# Fitting a nanobody to a bacterial DUF2914 protein

The target is a bacterial DUF2914 domain-containing protein, possibly just one domain of it.

Target sequence: MIILTGEQMFTIIGSMAIEIDEPIKVGAVFSRGEVRPVWFSWKGRQVKIKETAFTWKSREGRAVILHFSVTDGQGLYEVCYNKESLGWRITKSEEQ

Starting nanobody, numbered sequentially like the target: EVQLAESGGGLVEPGGSLRLSCAASGRTISDYSMGWGRQAPGKQRELVATILSSGQIYYVDSVKGRFTISRDNAKNTVYLQMNSLKPEDTAVYYCNANRTTDDGEQENSWGQGTQVTVSS

The predicted pose of the binder on its target:
Amino acid sequence: MIILTGEQMFTIIGSMAIEIDEPIKVGAVFSRGEVRPVWFSWKGRQVKIKETAFTWKSREGRAVILHFSVTDGQGLYEVCYNKESLGWRITKSEEQ
Amino acid sequence: EVQLAESGGGLVEPGGSLRLSCAASGRTISDYSMGWGRQAPGKQRELVATILSSGQIYYVDSVKGRFTISRDNAKNTVYLQMNSLKPEDTAVYYCNANRTTDDGEQENSWGQGTQVTVSS
Repeated sequence: MIILTGEQMFTIIGSMAIEIDEPIKVGAVFSRGEVRPVWFSWKGRQVKIKETAFTWKSREGRAVILHFSVTDGQGLYEVCYNKESLGWRITKSEEQ
Repeated sequence: EVQLAESGGGLVEPGGSLRLSCAASGRTISDYSMGWGRQAPGKQRELVATILSSGQIYYVDSVKGRFTISRDNAKNTVYLQMNSLKPEDTAVYYCNANRTTDDGEQENSWGQGTQVTVSS
């Protein structure tokens, strides 16, 4: 995808989001019935979360899915937690 | 906790423009990641644009080059300038504020939403 707003083309291309769906290992804090991811392991490295930019819920059948858009200061990632299976997955990545 | 009120939605023709505003109260927005989500009928809410507390800005691919997020900390307000609107941009647009408190808890706040309809 090319963005024509005055940025260099290869820099814009390098920041494009990638749609994915892979299980991951996540370190999370559970408090007061809420969950907050603080790091995850993906592609052989640990990504430390500096900031949660966006959160929302969805459903897959009866399963509640918690979604988190998070950053390590370098990239933006979407990870999700299935409250039924207790598993975590990564669904988007935009690395710099 | 911060309270958010969106305005600026409406009906517009394809190719037109709208500017959404999100007025915040209760706290200053300087410590927050501010953003816009949208939800079309029958679809899940999706991220549109975010401006992180660090100043880093992100757009979903479908709006890059057409939408611009900005913040005015003096007015405690976030904006979404939407140009070259398409029918697929039709949705309720919600303002969002996120921060991690000093205790390590996540504060996440949403506005009530403003309807944007792009239709000929």

Nothing here is measured: all structures and binding effects are computed predictions.

The nanobody sits mainly against the target strand from Glu51 to Trp56. Its Ser33 and Ser53 hydrogen-bond to target Glu51, its Leu52 packs against Glu51 and Ala53, and its Leu47, Asn96 and Trp110 surround target Phe54. CDR3 reaches target Arg36, while framework Lys64 pairs with target Glu94. Each step edits the working design, the best so far, and is compared with it.

## 1. S33R+N96T

How does S33R+N96T affect binding? Predicted binding is essentially unaltered, so neither edit stays. The pose changes: CDR1 position 33 trades its hydrogen bond to target Glu51 for packing against Phe54, which CDR3 Thr96 touches as asparagine did.

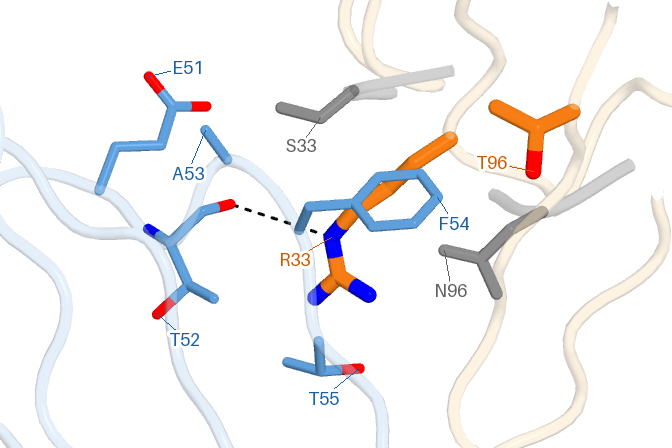
S33R+N96T beside target Glu51 to Thr55, with old side chains gray, new ones orange and target residues blue. Throughout, dashed lines are the polar contacts of just the one model drawn; the description keeps to bonds found in a majority of the models.

## 2. S53E

What happens to binding with S53E? It likely stays put, and serine remains. This CDR2 position keeps its backbone hydrogen bond to target Glu51, but its side chain now presents a like charge. New contacts, from binder Ser54 to Glu51 and binder Trp110 to Trp56, may compensate.

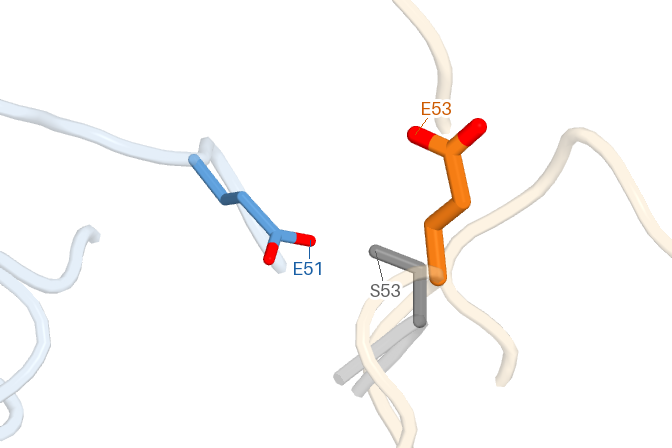
S53E beside target Glu51.

## 3. Q56R

What would you expect from Q56R? Expect roughly unchanged binding, so glutamine stays. In CDR2 it only grazes target Gly73, and the arginine variant cannot be placed reliably enough to interpret.

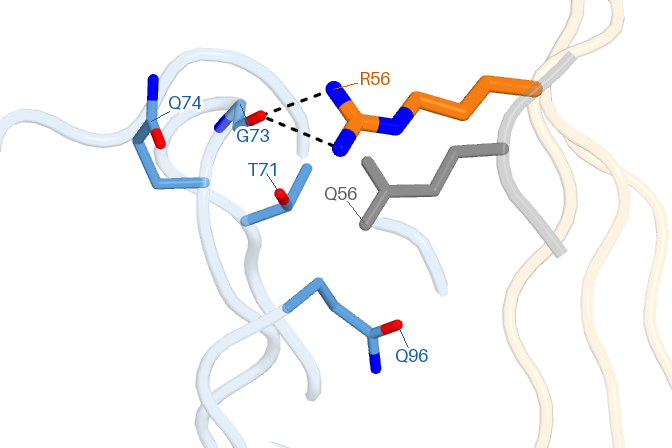
Q56R with target Thr71, Gly73, Gln74 and Gln96.

## 4. T100F+G104Y

What's the outcome of T100F+G104Y? No meaningful shift is predicted, and both are dropped. In CDR3, Thr100 brushes target Arg36 and the Gly104 backbone hydrogen-bonds to it. With two aromatic rings here the pose is uncertain, so contacts offer no explanation.

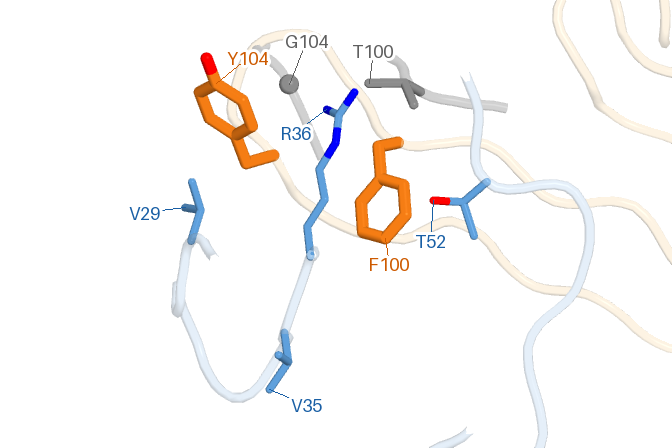
T100F+G104Y with target Val29, Val35, Arg36 and Thr52.

## 5. S33A

Does S33A send binding up, down or leave it flat? Flat, by prediction, and serine stays. Alanine lacks the hydroxyl that bonds to target Glu51, but bonds to it through the backbone and packs against Glu51 and Ala53. The hydroxyl therefore seems dispensable.

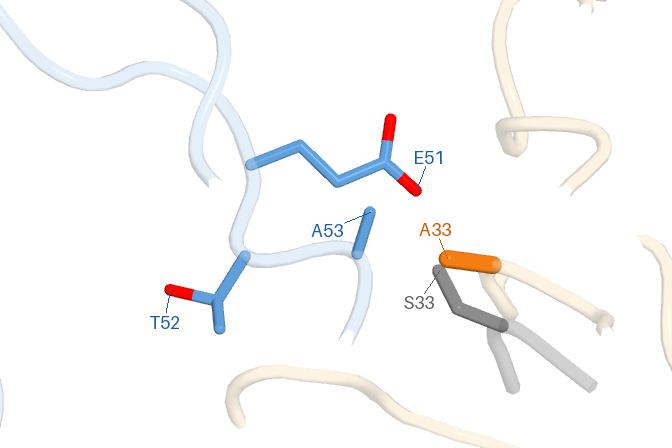
S33A with target Glu51, Thr52 and Ala53.

## 6. S33I+T100L

How would binding shift with S33I+T100L? It would likely weaken, so the pair is discarded. No dependable pose emerges. Branched isoleucine may crowd the spot where Ser33 meets target Glu51, though a role for Leu100, near target Arg36, cannot be excluded.

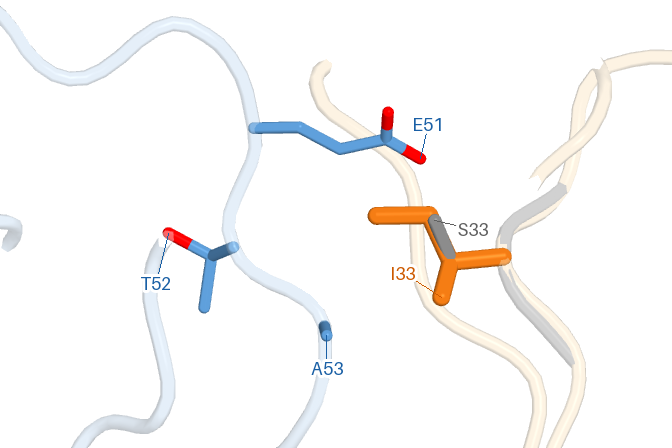
S33I laid onto the earlier design's pose, with target Glu51 to Ala53.

## 7. S33R+S54V

What effect does S33R+S54V have? Predicted binding suffers, and neither is kept. Binder Ser33 bonds to target Glu51 and Ser54 skims it, whereas the variant has no reliable placement. Arg33 is tolerated in step 1, so its companion edit apparently matters.

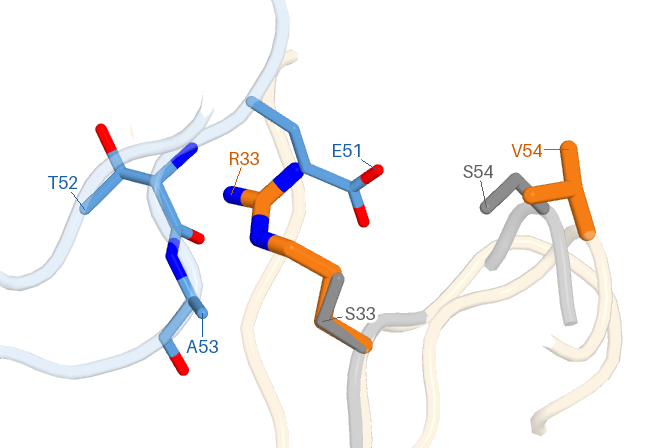
S33R+S54V laid onto the earlier design's pose, with target Glu51 to Ala53.

## 8. T50M+Q56K

What happens to binding in the T50M+Q56K variant? It likely holds steady, leaving the working design unchanged. In CDR2, methionine turns threonine's faint contact with target Ala53 into packing against Ala53 and Leu76. Lysine merely brushes target Gly73, Gln74 and Gln96. The added packing brings no evident net benefit.

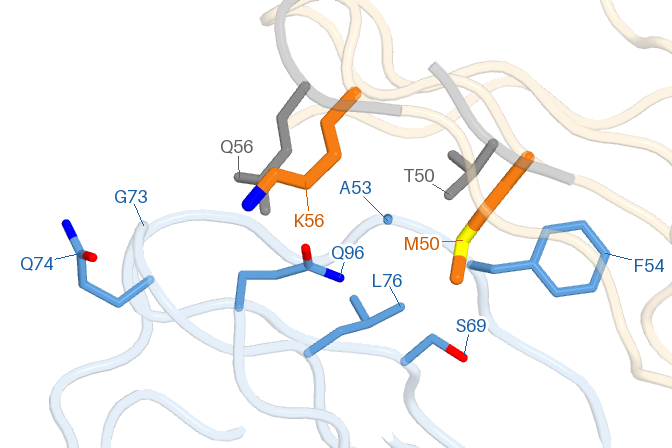
T50M+Q56K with target Ala53, Gly73, Gln74, Leu76 and Gln96.

## 9. L52F

What would you expect if L52F were applied? Expect stronger binding, probably, and Phe52 joins the working design. The CDR2 ring retains leucine's contacts with target Glu51 and Ala53 and extends to Val70, Thr71 and Leu76, plausibly covering this largely nonpolar patch better. The pose shifts too: binder Ser33 packs against Ala53, and binder Gln56 and Tyr58 hydrogen-bond to target Thr71 and Glu78, respectively.

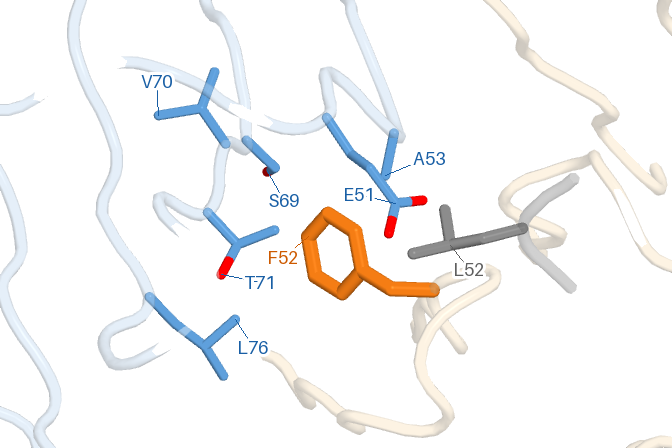
L52F with target Glu51, Ala53, Val70, Thr71 and Leu76.

## 10. T100E

What's the binding outcome of T100E? No real change is predicted, so threonine stays. Glutamate turns a glancing contact with target Arg36 into a salt bridge, and binder Glu105 gains packing against target Arg32. The bridge may only repay the cost of pulling both charges from water.

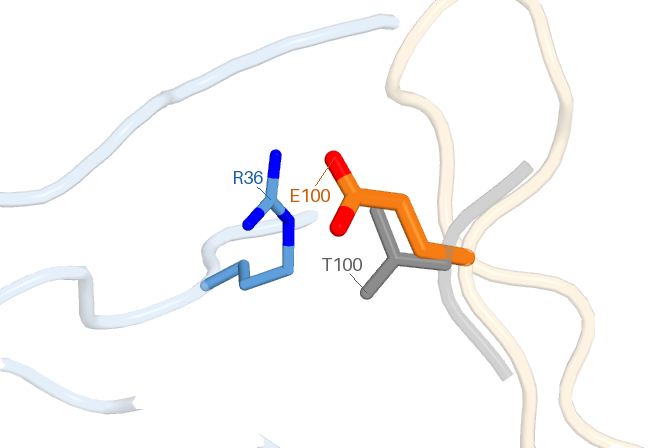
T100E beside target Arg36.

## 11. I51S

Up, down or flat: what does I51S do? The prediction is flat, and isoleucine remains. Neither residue makes lasting contact with the target from this CDR2 position, which probably explains the indifference.

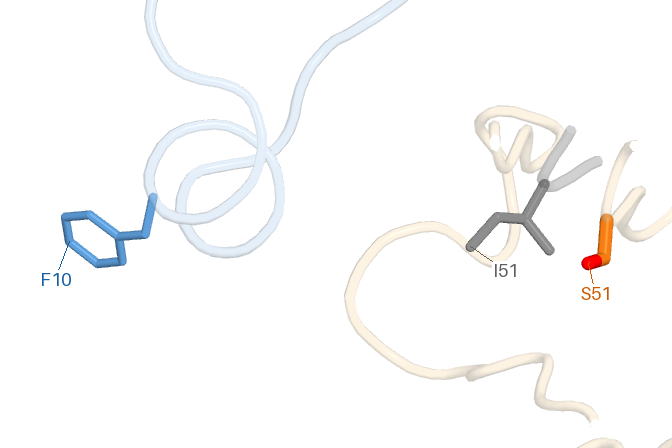
I51S with target Phe10.

## 12. S33Y+F52Q

How would binding shift if the binder took on S33Y+F52Q? It would likely weaken sharply, so both are rejected. The variant has no trustworthy pose. Tyrosine adds bulk where Ser33 meets target Glu51 and Ala53, while polar glutamine replaces the ring reaching Val70, Thr71 and Leu76. Either could be responsible.

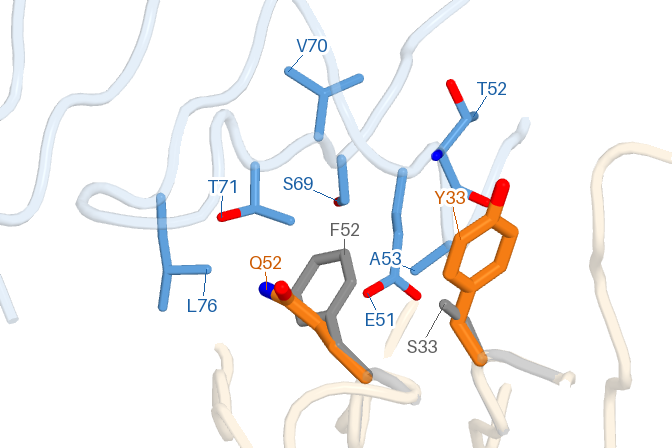
S33Y+F52Q laid onto the earlier design's pose, with target Glu51 to Ala53, Ser69 to Thr71 and Leu76.

## 13. S33R

What is the effect of S33R alone? Predicted binding suffers badly, and serine stays. Ser33 fits against target Glu51 and Ala53, but arginine yields no credible pose despite the nearby opposite charge. Space seems short beside Phe52; step 1 accommodates arginine only with Leu52, Thr96 and a different pose.

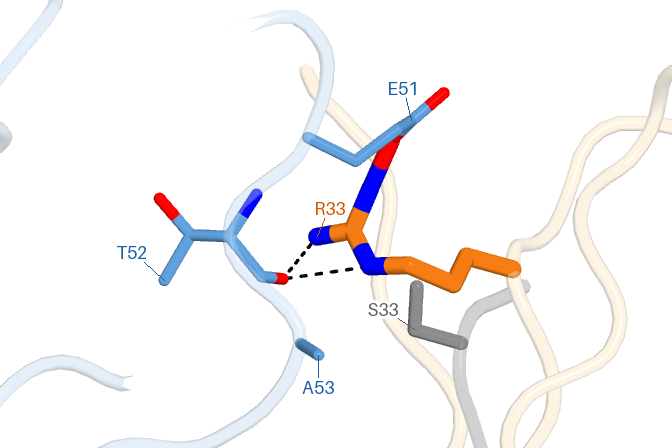
S33R with target Glu51, Thr52 and Ala53.

## 14. Y58Q+N98D

What happens to binding with Y58Q+N98D? It likely stays level, and neither is adopted. In CDR2, glutamine keeps tyrosine's packing against target Leu76 but loses its hydrogen bonds to Glu78 and Lys92. CDR3 Asp98 rests on target Ala53 as asparagine did. Gains elsewhere, including a backbone bond from binder Tyr59 to Lys92, may offset the losses.

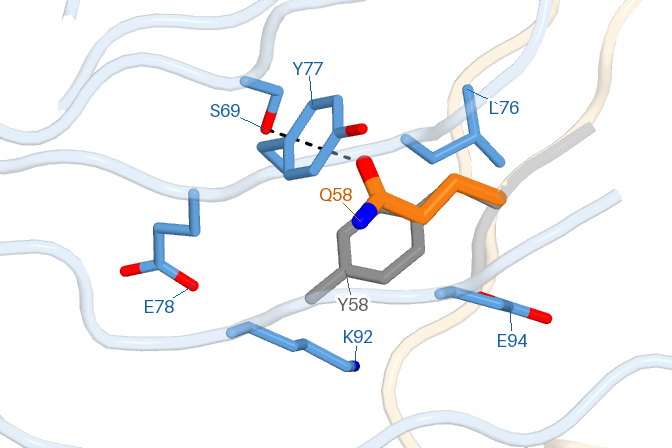
Y58Q with target Leu76, Glu78, Lys92 and Glu94.

## 15. Q106L+N108S

What would you expect from Q106L+N108S? Expect much stronger binding, probably, and both CDR3 edits carry forward. Where glutamine packs only against target Arg36, leucine also reaches Thr52 and Phe68, a setting that should suit a nonpolar side chain. The shorter Ser108 hydrogen-bonds to and packs against target Thr55, which asparagine hardly reaches in the working design.

The pose shifts, bringing framework Arg45 onto target Phe54 and Trp56 and giving binder Tyr58 a hydrogen bond to Glu94. Binder Phe52 leaves Val70 and Leu76, and Ser33 stops packing against Ala53. Neither edit can be credited alone.

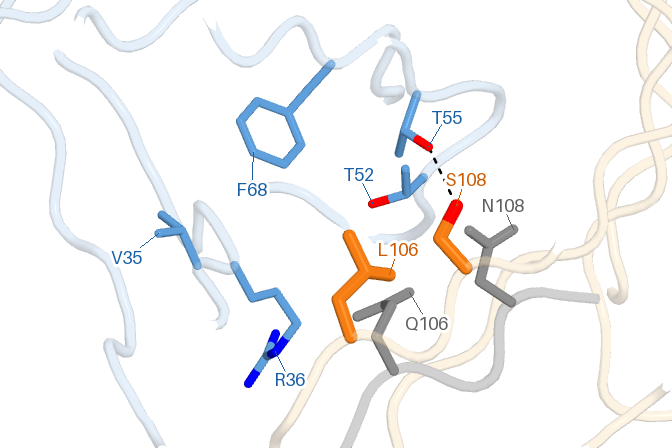
Q106L+N108S with target Arg36, Thr52, Thr55 and Phe68.

## 16. M34V+E105T

What's the outcome of M34V+E105T? A predicted improvement, so both are kept. CDR1 Val34 just brushes target Ala53, where methionine has no steady contact. In CDR3, threonine gives up glutamate's hydrogen bond to target Ser31 and salt bridge with Arg32, packing against Glu34 instead. Binder Ser108 also loses its packing against Thr55. These contacts do not readily explain the gain.

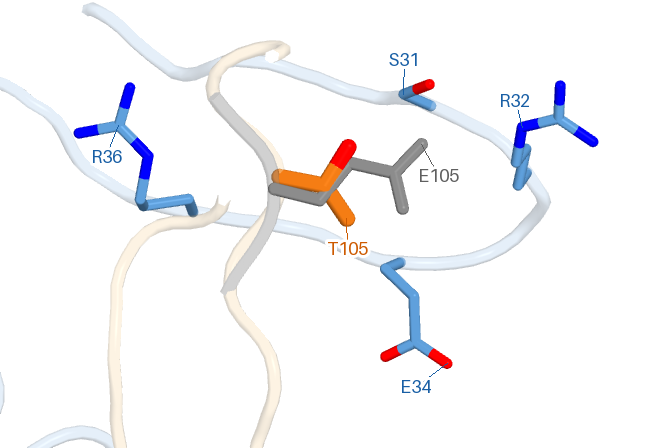
E105T with target Ser31, Arg32, Glu34 and Arg36.

## What the target wants

The best design carries M34V+L52F+E105T+Q106L+N108S. It has a confidently modelled interface and is predicted to bind far better than the starting nanobody.

Final sequence: EVQLAESGGGLVEPGGSLRLSCAASGRTISDYSVGWGRQAPGKQRELVATIFSSGQIYYVDSVKGRFTISRDNAKNTVYLQMNSLKPEDTAVYYCNANRTTDDGTLESSWGQGTQVTVSS

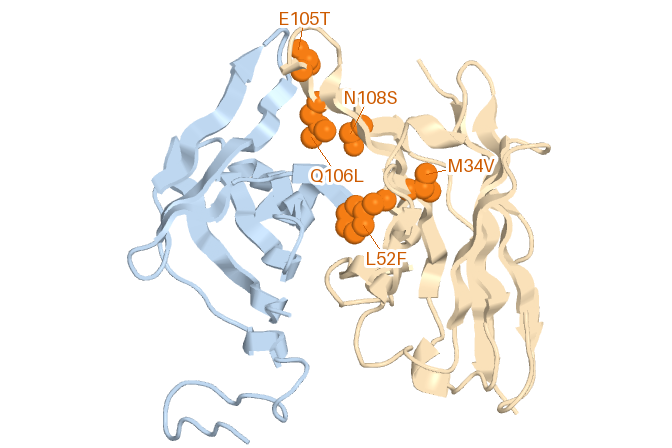
The final complex, with the target pale blue, the binder pale orange and side chains that differ from the start as orange spheres.

The predictions favor an aromatic ring at binder position 52, against target Glu51, Ala53 and Thr71. They favor nonpolar Leu106 against target Arg36, Thr52 and Phe68, together with small, polar Ser108 bonding to Thr55. Val34 and Thr105 are likewise favored as a pair.

Around these, binder Ser33 and Ser53 hydrogen-bond to target Glu51, binder Arg45, Leu47 and Asn96 cover Phe54, and binder Tyr58 and Lys64 engage Glu94.

Position 33 is best kept small, and bulk there is the main thing to avoid, especially alongside Phe52. Extra salt bridges need not help: adding one to target Arg36 brings no predicted gain, and the best design does without the one to Arg32.